Substitutions in a nanobody against the acetyltransferase YdaF

The target is ribosomal N-acetyltransferase YdaF from Betaproteobacteria: MNPILLDFPDEITTKRLIIRCPRSGDGLAMHEAKTESIQQLRQFPASLPWAMHEPTADDAEIFCRQSHADFMSRSNLNMLVFLKETGQFVGASGLHRIDWEIPKFEIGYWCRTSLHGHGLITEAVSALSQFAFEHLKAKRLEIIADDLNTASWRVAEKAGFELEGILKNERSDPDGTLRNTRIYARTA

The starting nanobody is: QVQLVETGGGLVQPGGSLRLSCTASGYTFDNYIDNWVRQAPGKGLEWLSGINLDGRTIYYVDSVKGRFTISRDNAKNTLYLQMNSLQPDDTAVYFCARSENLYFMAPQRVYWGQGTQVTVSS

In silico complex, binder last:
């Protein structure tokens, strides 16, 4: 079946969060959160090159509008994470590198720096995983992280993902330093 | 796999100009960003500029705005960096890098060139 014909929600509600498809007007909140977080995101330039570019409000708004269109076309399912009670922007999570024939999805995520340490992104990833299994009939969900990015892969473990392997020398920095990549999965 | 080869580095006096080139070959992502990145002696990596496949989205770090110009020639699969008004603190190894233009929520694959030395001294 063509995935554009699939009906599923564009919003997920949890205990503390609303996780939803981006809309026009979301760019300012995302820009502010990215600007707050940029120094920590830049710790992994070989895997997070998108954090290295100078952030602008226009780029954030373009991303939100493009992500909305991608969500409707089913090519990528980017979502934004907000606190339910206050509306504060928490971060982003989404389903990427989608193979609709299996179906298989990669989950990515980040949390604004001022909200780290409260389990918010783990809560979001857990809810997005359940959404993928229930609504998208996922057979496989993946999380990929640099072996040294402990914060990222701990989220995967707390969300119930199993380590399938550490791919040695799978990426390189520009100076030739080799990096290991962790592959986490949940299957149905 | 894509391979990236930089050329055009060298020794230049303060105030001078250089044009770096980066030629790509092999398979690459359907949607990508090409980047110039430098590493000065004893410093970390600095992402200077990026350009998307169709050339419509261009980024510069503040320290090079107005002095450096990124461009691409898709027929030659070549990325350029025109560097003007060079100063001694522009001395670095300059790398080109091609990254997936996915979404900023997930790790992206990055391919690196070997780098070319730029030295600015009197």
């Amino acid at each position: 079946m063509n995935p554009i014909l699939l009906d599923f929600p564009d919003e997920i509600t949890t205990k503390r969060l609303i996780i939803r498809c981006p809309r026009s007007g979301d760019g300012l909140a995302m820009h502010e959160a990215k600007t707050e977080s940029i120094q920590q995101l830049r710790q992994f330039p070989a895997s997070l090159p998108w954090a290295m570019h100078e952030p602008t409000a226009d780029d954030a708004e373009i991303f939100c509008r493009q992500s909305h269109a991608d969500f409707m076309s089913r090519s990528n399912l980017n979502m934004l994470v907000f606190l339910k009670e206050t509306g504060q922007f928490v971060g982003a999570s989404g389903l990427h590198r989608i193979d609709w024939e299996i179906p298989k999805f990669e989950i990515g995520y980040w949390c604004r720096t001022s909200l780290h340490g409260h389990g918010l992104i783990t809560e979001a990833v857990s809810a997005l995983s359940q959404f993928a299994f229930e609504h998208l009939k996922a057979k496989r969900l993946e999380i990929i992280a640099d072996d040294l990015n402990t914060a990222s892969w701990r989220v995967a473990e707390k969300a119930g993902f199993e380590l399938e392997g550490i791919l040695k020398n799978e990426r390189s920095d520009p100076d030739g330093t080799l990096r290991n990549t962790r592959i986490y999965a949940r299957t149905a | 796999q894509v391979q990236l080869v930089e050329t055009g580095g060298g020794l230049v006096q303060p105030g001078g100009s250089l044009r770096l080139s980066c030629t790509a070959s092999g398979y690459t992502f359907d949607n990508y960003i090409d980047n110039w990145v430098r590493q000065a002696p004893g410093k970390g990596l600095e992402w200077l500029s990026g350009i998307n496949l169709d050339g419509r989205t261009i980024y510069y770090v503040d320290s090079v705005k107005g002095r450096f110009t990124i461009s691409r020639d898709n027929a030659k699969n070549t990325l350029y960096l025109q560097m003007n008004s060079l100063q001694p603190d522009d001395t670095a190894v300059y790398f080109c890098a091609r990254s997936e233009n996915l979404y900023f929520m997930a790790p992206q694959r990055v391919y690196w060139g070997q780098g070319t030395q730029v030295t600015v001294s009197s």

The site combines a helical stretch around target Pro49 and Trp50, a helix bearing Phe63 and Asp70, and strands carrying His96, Arg97, Trp110 and Glu170. The binder meets it mainly through its CDR3 loop. Every structure and binding effect described here is a computational prediction, not a measurement.

Numbering is sequential along each chain, not by an antibody scheme. All substitutions are in the binder, and each round is compared with the parent, the best design so far.

What does A106L do to binding, given that binder Ala106 rests against target His96? Predicted binding is reduced, and no reliable pose emerges. Leucine may be too bulky here.

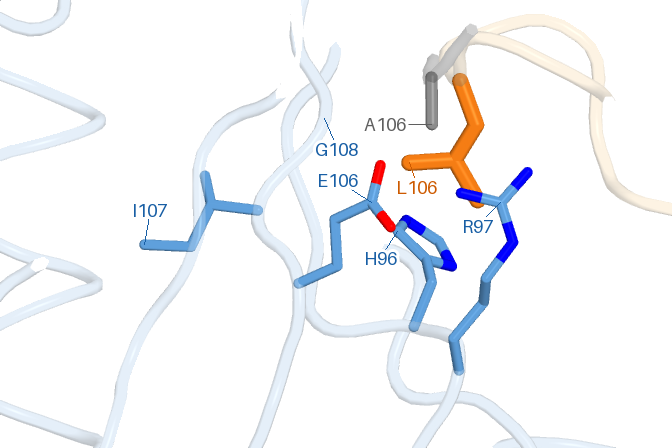
A106L near target His96 and Glu106, with the old side chain gray, the new one orange and target residues blue. Here and below, any dashes link polar atoms that lie close in one sampled model; a bond that most other predictions lack is treated as absent in the text.

Binder Asn35 hydrogen-bonds to target His53, and binder Glu100 forms a salt bridge with target Arg97. Would you expect N35L/E100V to help? No, it should greatly hinder engagement. The variant cannot be placed with confidence. Neither nonpolar replacement can make the original bond, but their separate costs are unknown.

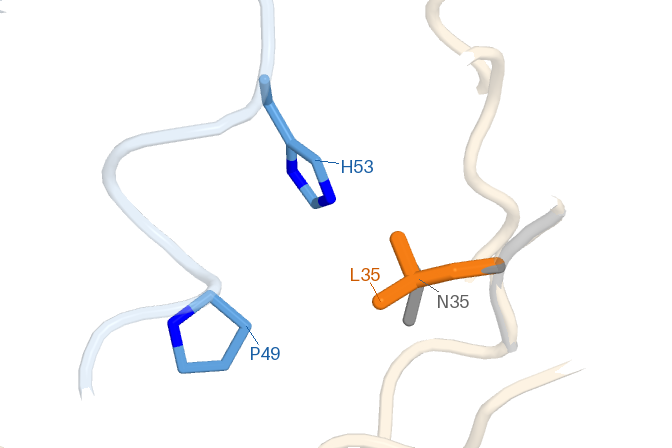
N35L overlaid on the parent's pose, near target Pro49 and His53.

Binder Tyr103 touches target Phe63, Asn76 and His96, the last shared with binder Ala106. How does Y103N/A106D stack up against the parent? It is predicted to fall behind, with an uncertain pose. Losing the ring, or bringing an acid near target Glu106, could be responsible.

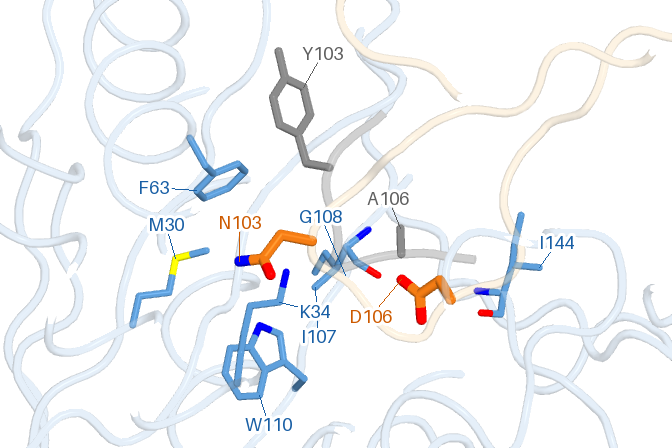
Y103N/A106D with target Phe63, Trp110 and Ile144.

Binder Pro107 meets target Ile144 and bonds through its backbone to target Arg97, while binder Val110 touches target Pro49. Is the binder improved by P107W/V110M? It appears not; modelled binding worsens and no dependable pose remains. Both replacements are larger and may crowd the loop.

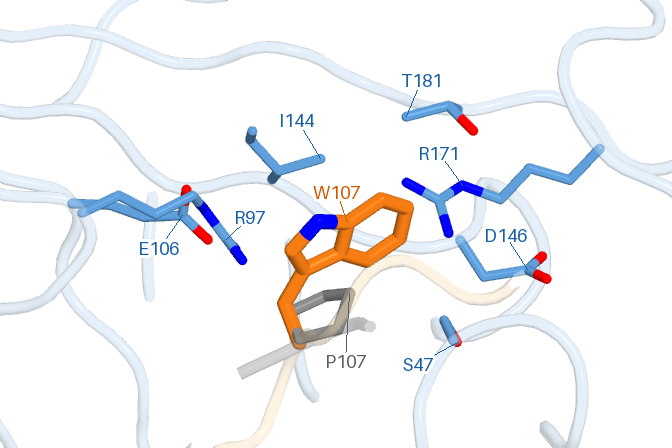
P107W with target Arg97, Ile144 and Arg171.

Binder Phe104 nestles among target Met30, Trp50, Phe63 and Trp110. Binder Arg109 pairs with target Glu170 and bonds to its backbone. What follows from F104S/R109T? Computed binding is reduced, leaving the pose unresolved. Small polar residues probably neither fill the hydrophobic pocket nor replace the salt bridge.

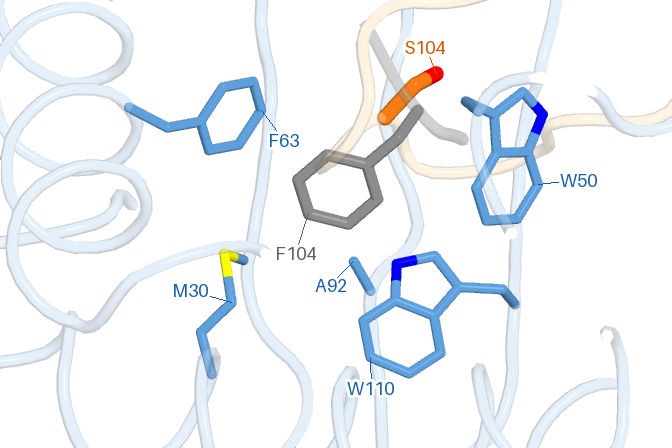
F104S with target Met30, Trp50, Phe63 and Trp110.

Binder Ser99 touches target Pro49, and binder Leu102 touches target Arg97. Should S99L/L102Q help? No, predicted engagement seems unaffected, so the parent stays. Leu99 keeps the proline contact, while Gln102 only grazes target Asn76, suggesting that both positions are tolerant.

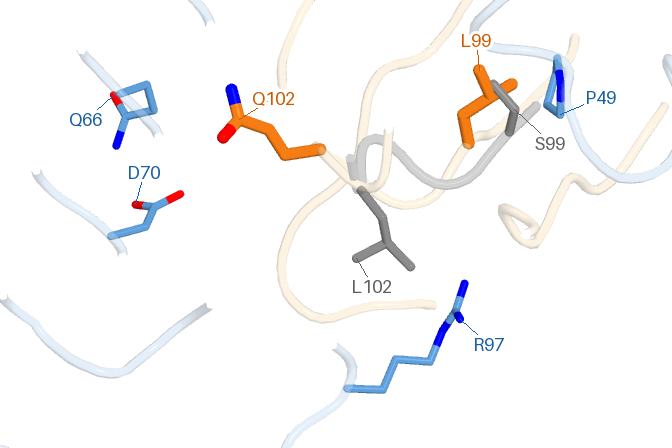
S99L/L102Q with target Pro49 and Arg97.

Binder Tyr103 and Phe104 both lean on target Phe63, the latter from the hydrophobic pocket. How does Y103R/F104W compare with the parent? It comes out ahead in the prediction and becomes the parent. Arg103 forms a salt bridge with target Asp70, lies against Phe63 and Gln66, and bonds through its backbone to Asn76 and Asn78. Trp104 sits by target His96 and Arg97, while binder Met105 gains contact with target Trp110. The charge pair and the repacking may both contribute.

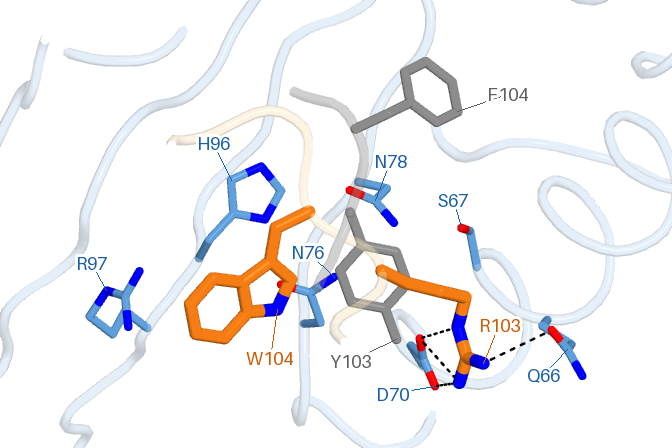
Y103R/F104W with target Gln66, Asp70, His96 and Arg97.

Binder Arg103 now pairs with target Asp70, and binder Val110 touches target Ala46 and Pro49. Is R103Y/V110K an improvement? It appears not; predicted binding worsens sharply, with no convincing pose. Tyrosine cannot keep the salt bridge, and lysine probably suits the nonpolar patch poorly.

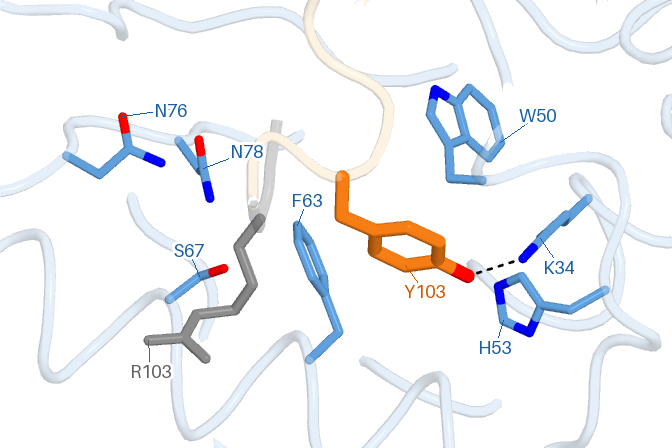
R103Y with target Phe63, Asn76 and Asn78.

Binder Arg109 pairs with target Glu170 but also lies near the like charge of target Arg171. What is the consequence of R109I? Predicted binding is greatly reduced and the placement becomes uncertain. This single substitution suggests that the attraction outweighs the nearby repulsion.

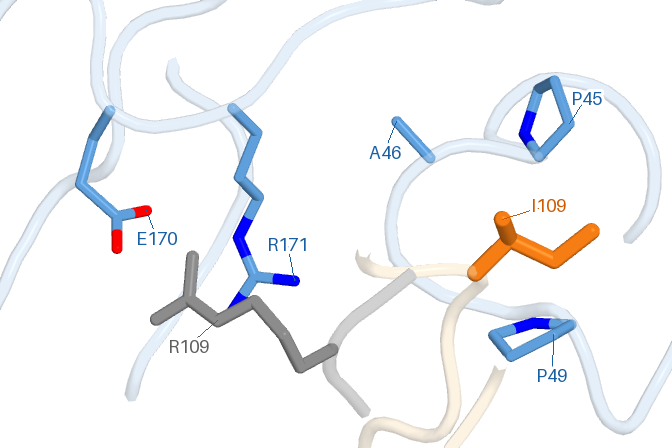
R109I overlaid on the parent's pose, near target Glu170 and Arg171.

In CDR2, binder Tyr59 rests on target His53. Would you expect Y59K to help? Yes, it should help, and it is carried forward. Binder Lys59 forms a salt bridge with target Asp59, which plausibly offers more than the ring contact did. Framework Trp112 of the binder also gains a hydrogen bond to the backbone of target Pro45.

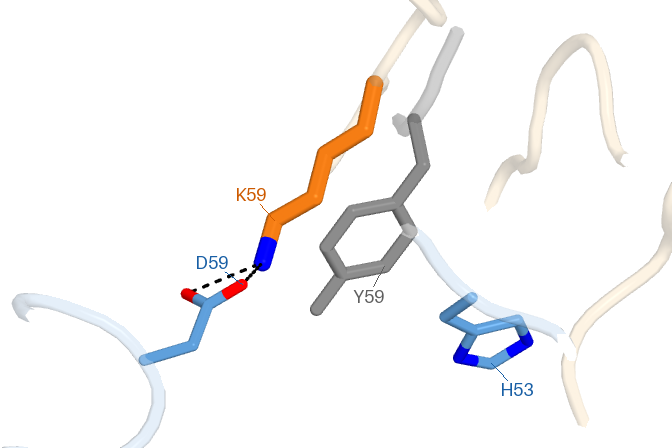
Y59K with target His53 and Asp59.

Binder Arg109 still pairs with target Glu170. Where does R109N stand against the new parent? It is computed to be far behind, without a trustworthy pose. Polarity alone seems insufficient, as asparagine lacks arginine's reach and charge.

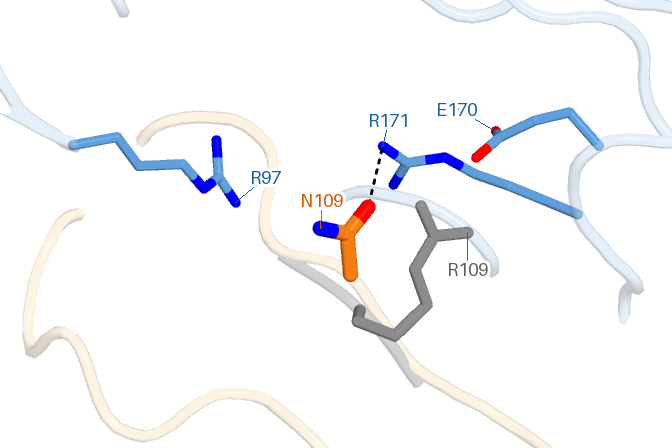
R109N with target Arg97, Glu170 and Arg171.

Binder Asn35 bonds to target His53, while binder Trp104 bonds to target Asn76 and touches His96 and Arg97. Does N35L/W104H improve the binder? It appears so in the model, and this becomes the parent. Leu35 only brushes target His53, His104 stays against target His96, and binder Met105 reaches target Met30. The smaller ring may let the loop settle, though neither substitution is tested alone. Since N35L is acceptable here, E100V becomes the likelier cause of the second round's loss.

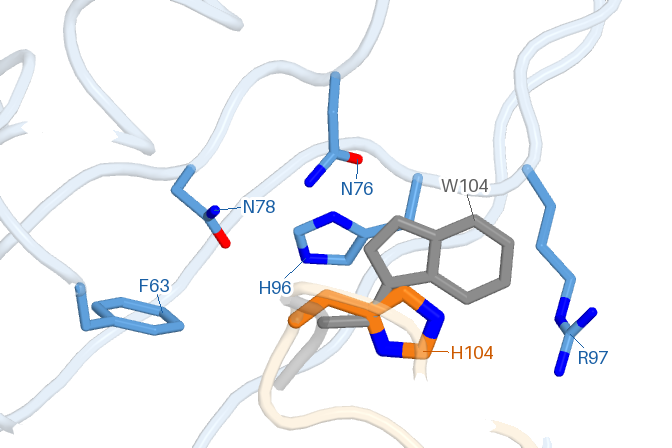
W104H with target Asn76, His96 and Arg97.

What does S99A do, where binder Ser99 meets target Pro49? Predicted binding is essentially unaltered, and serine is kept. Alanine makes the same contact, so the hydroxyl seems dispensable.

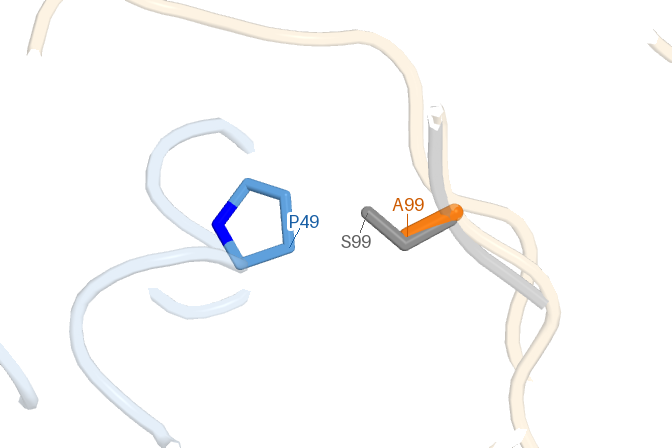
S99A with target Pro49.

Binder Leu102 now hardly reaches target Arg97, while binder Arg109 engages target Glu170 and Arg171. Should L102V/R109G help? No, it is expected to hinder engagement. Val102 makes no consistent contact, and Gly109 only skims the target. Given the single substitutions at 109, losing arginine is the likely cause.

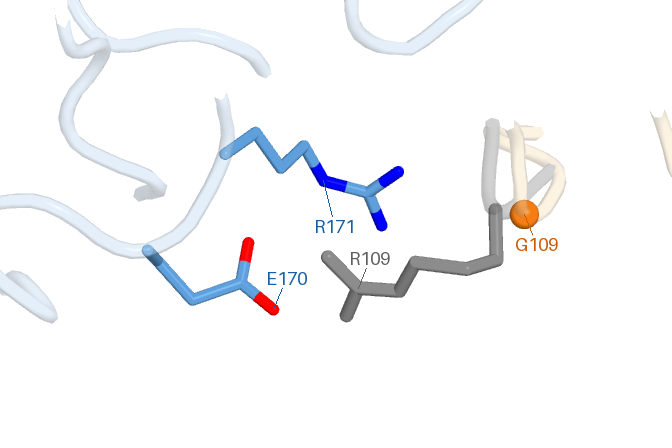
R109G with target Glu170 and Arg171.

Binder Lys59 pairs with target Asp59, and binder Met105 occupies the pocket of target Met30, Trp50, Phe63 and Trp110. How does K59Y/M105A stack up? It is predicted to trail the parent. Tyr59 returns to target His53, and Ala105 touches only target Trp50 and Tyr109. Both the lost salt bridge and the emptier pocket may matter.

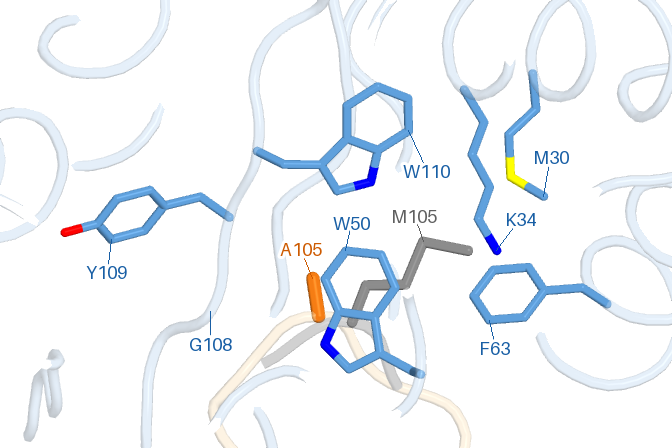
M105A with target Met30, Trp50, Phe63 and Trp110.

Binder Glu100 pairs with target Arg97, and Met105 fills that same pocket. Is the binder improved by E100D/M105F? It appears not; computed binding worsens greatly. Yet Asp100 keeps the salt bridge, and Phe105 packs widely, including against target Phe63 and Trp110. Binder Ile33, Trp47 and Ser99 lose contacts, hinting at a shifted fit, but the contacts do not explain so large a drop.

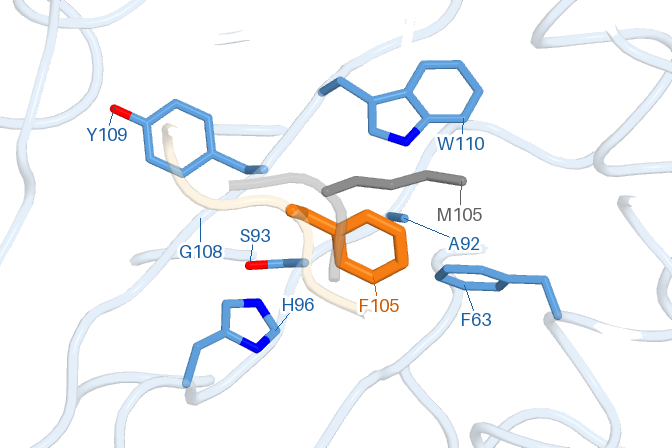
M105F with target Phe63, His96 and Trp110.

Binder Arg103 pairs with target Asp70. Binder Gln108 lies on target Pro49 and Trp50 and bonds through its backbone to Ser47 and Arg171. What is the effect of R103E/Q108P? Predicted binding is greatly reduced, and no clear pose is found. Glutamate probably repels target Asp70, while proline lacks an amide hydrogen and may disrupt the backbone bonding.

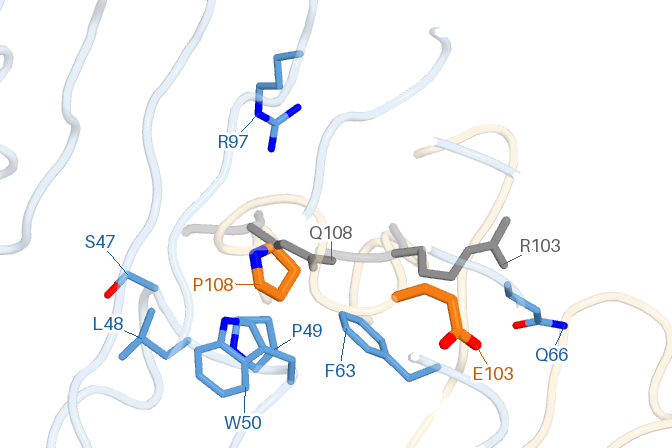
R103E/Q108P overlaid on the parent's pose, near target Ser47, Trp50 and Phe63.

Binder Arg103 and Arg109 pair with target Asp70 and Glu170, respectively. Would you expect R103Y/R109E to help? No, it should severely hinder engagement, and the modelled pose is unreliable. Neither salt bridge can survive, and Glu109 would probably face another acid.

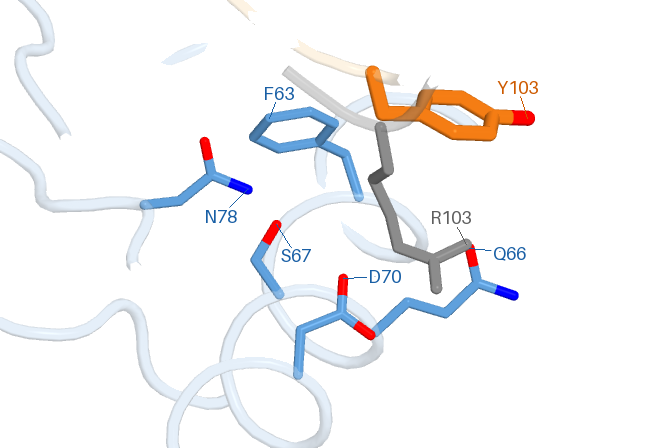
R103Y overlaid on the parent's pose, near target Phe63, Gln66 and Asp70.

The best design carries N35L/Y59K/Y103R/F104H, has a confidently modelled interface and is predicted to bind far better than the start: QVQLVETGGGLVQPGGSLRLSCTASGYTFDNYIDLWVRQAPGKGLEWLSGINLDGRTIKYVDSVKGRFTISRDNAKNTLYLQMNSLQPDDTAVYFCARSENLRHMAPQRVYWGQGTQVTVSS

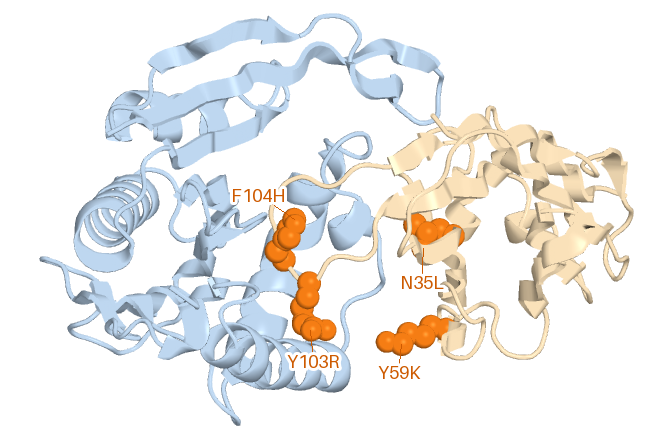
The final complex, with the target pale blue, the binder pale orange and side chains that differ from the start as orange spheres.

The predictions favor long, positive binder side chains facing the target's acids: Lys59 at Asp59, Arg103 at Asp70 and Arg109 at Glu170. Single substitutions support positions 59 and 109. The case for Arg103, and for binder Glu100 opposite target Arg97, rests on paired changes.

They also favor a binder with flexible Met105 in the hydrophobic pocket, a ring such as histidine at 104 and a small residue at 106. Binder Pro107 and Gln108 supply backbone hydrogen bonds, while Val110 and framework Leu45, Trp47, Phe95 and Trp112 add nonpolar packing. Positions 99 and 102 look tolerant. The predictions disfavor replacing Arg109 or enlarging Ala106 and, less certainly, acids at 103 or 106, bulk at 107, proline at 108, charge at 110, and either alanine or phenylalanine at 105.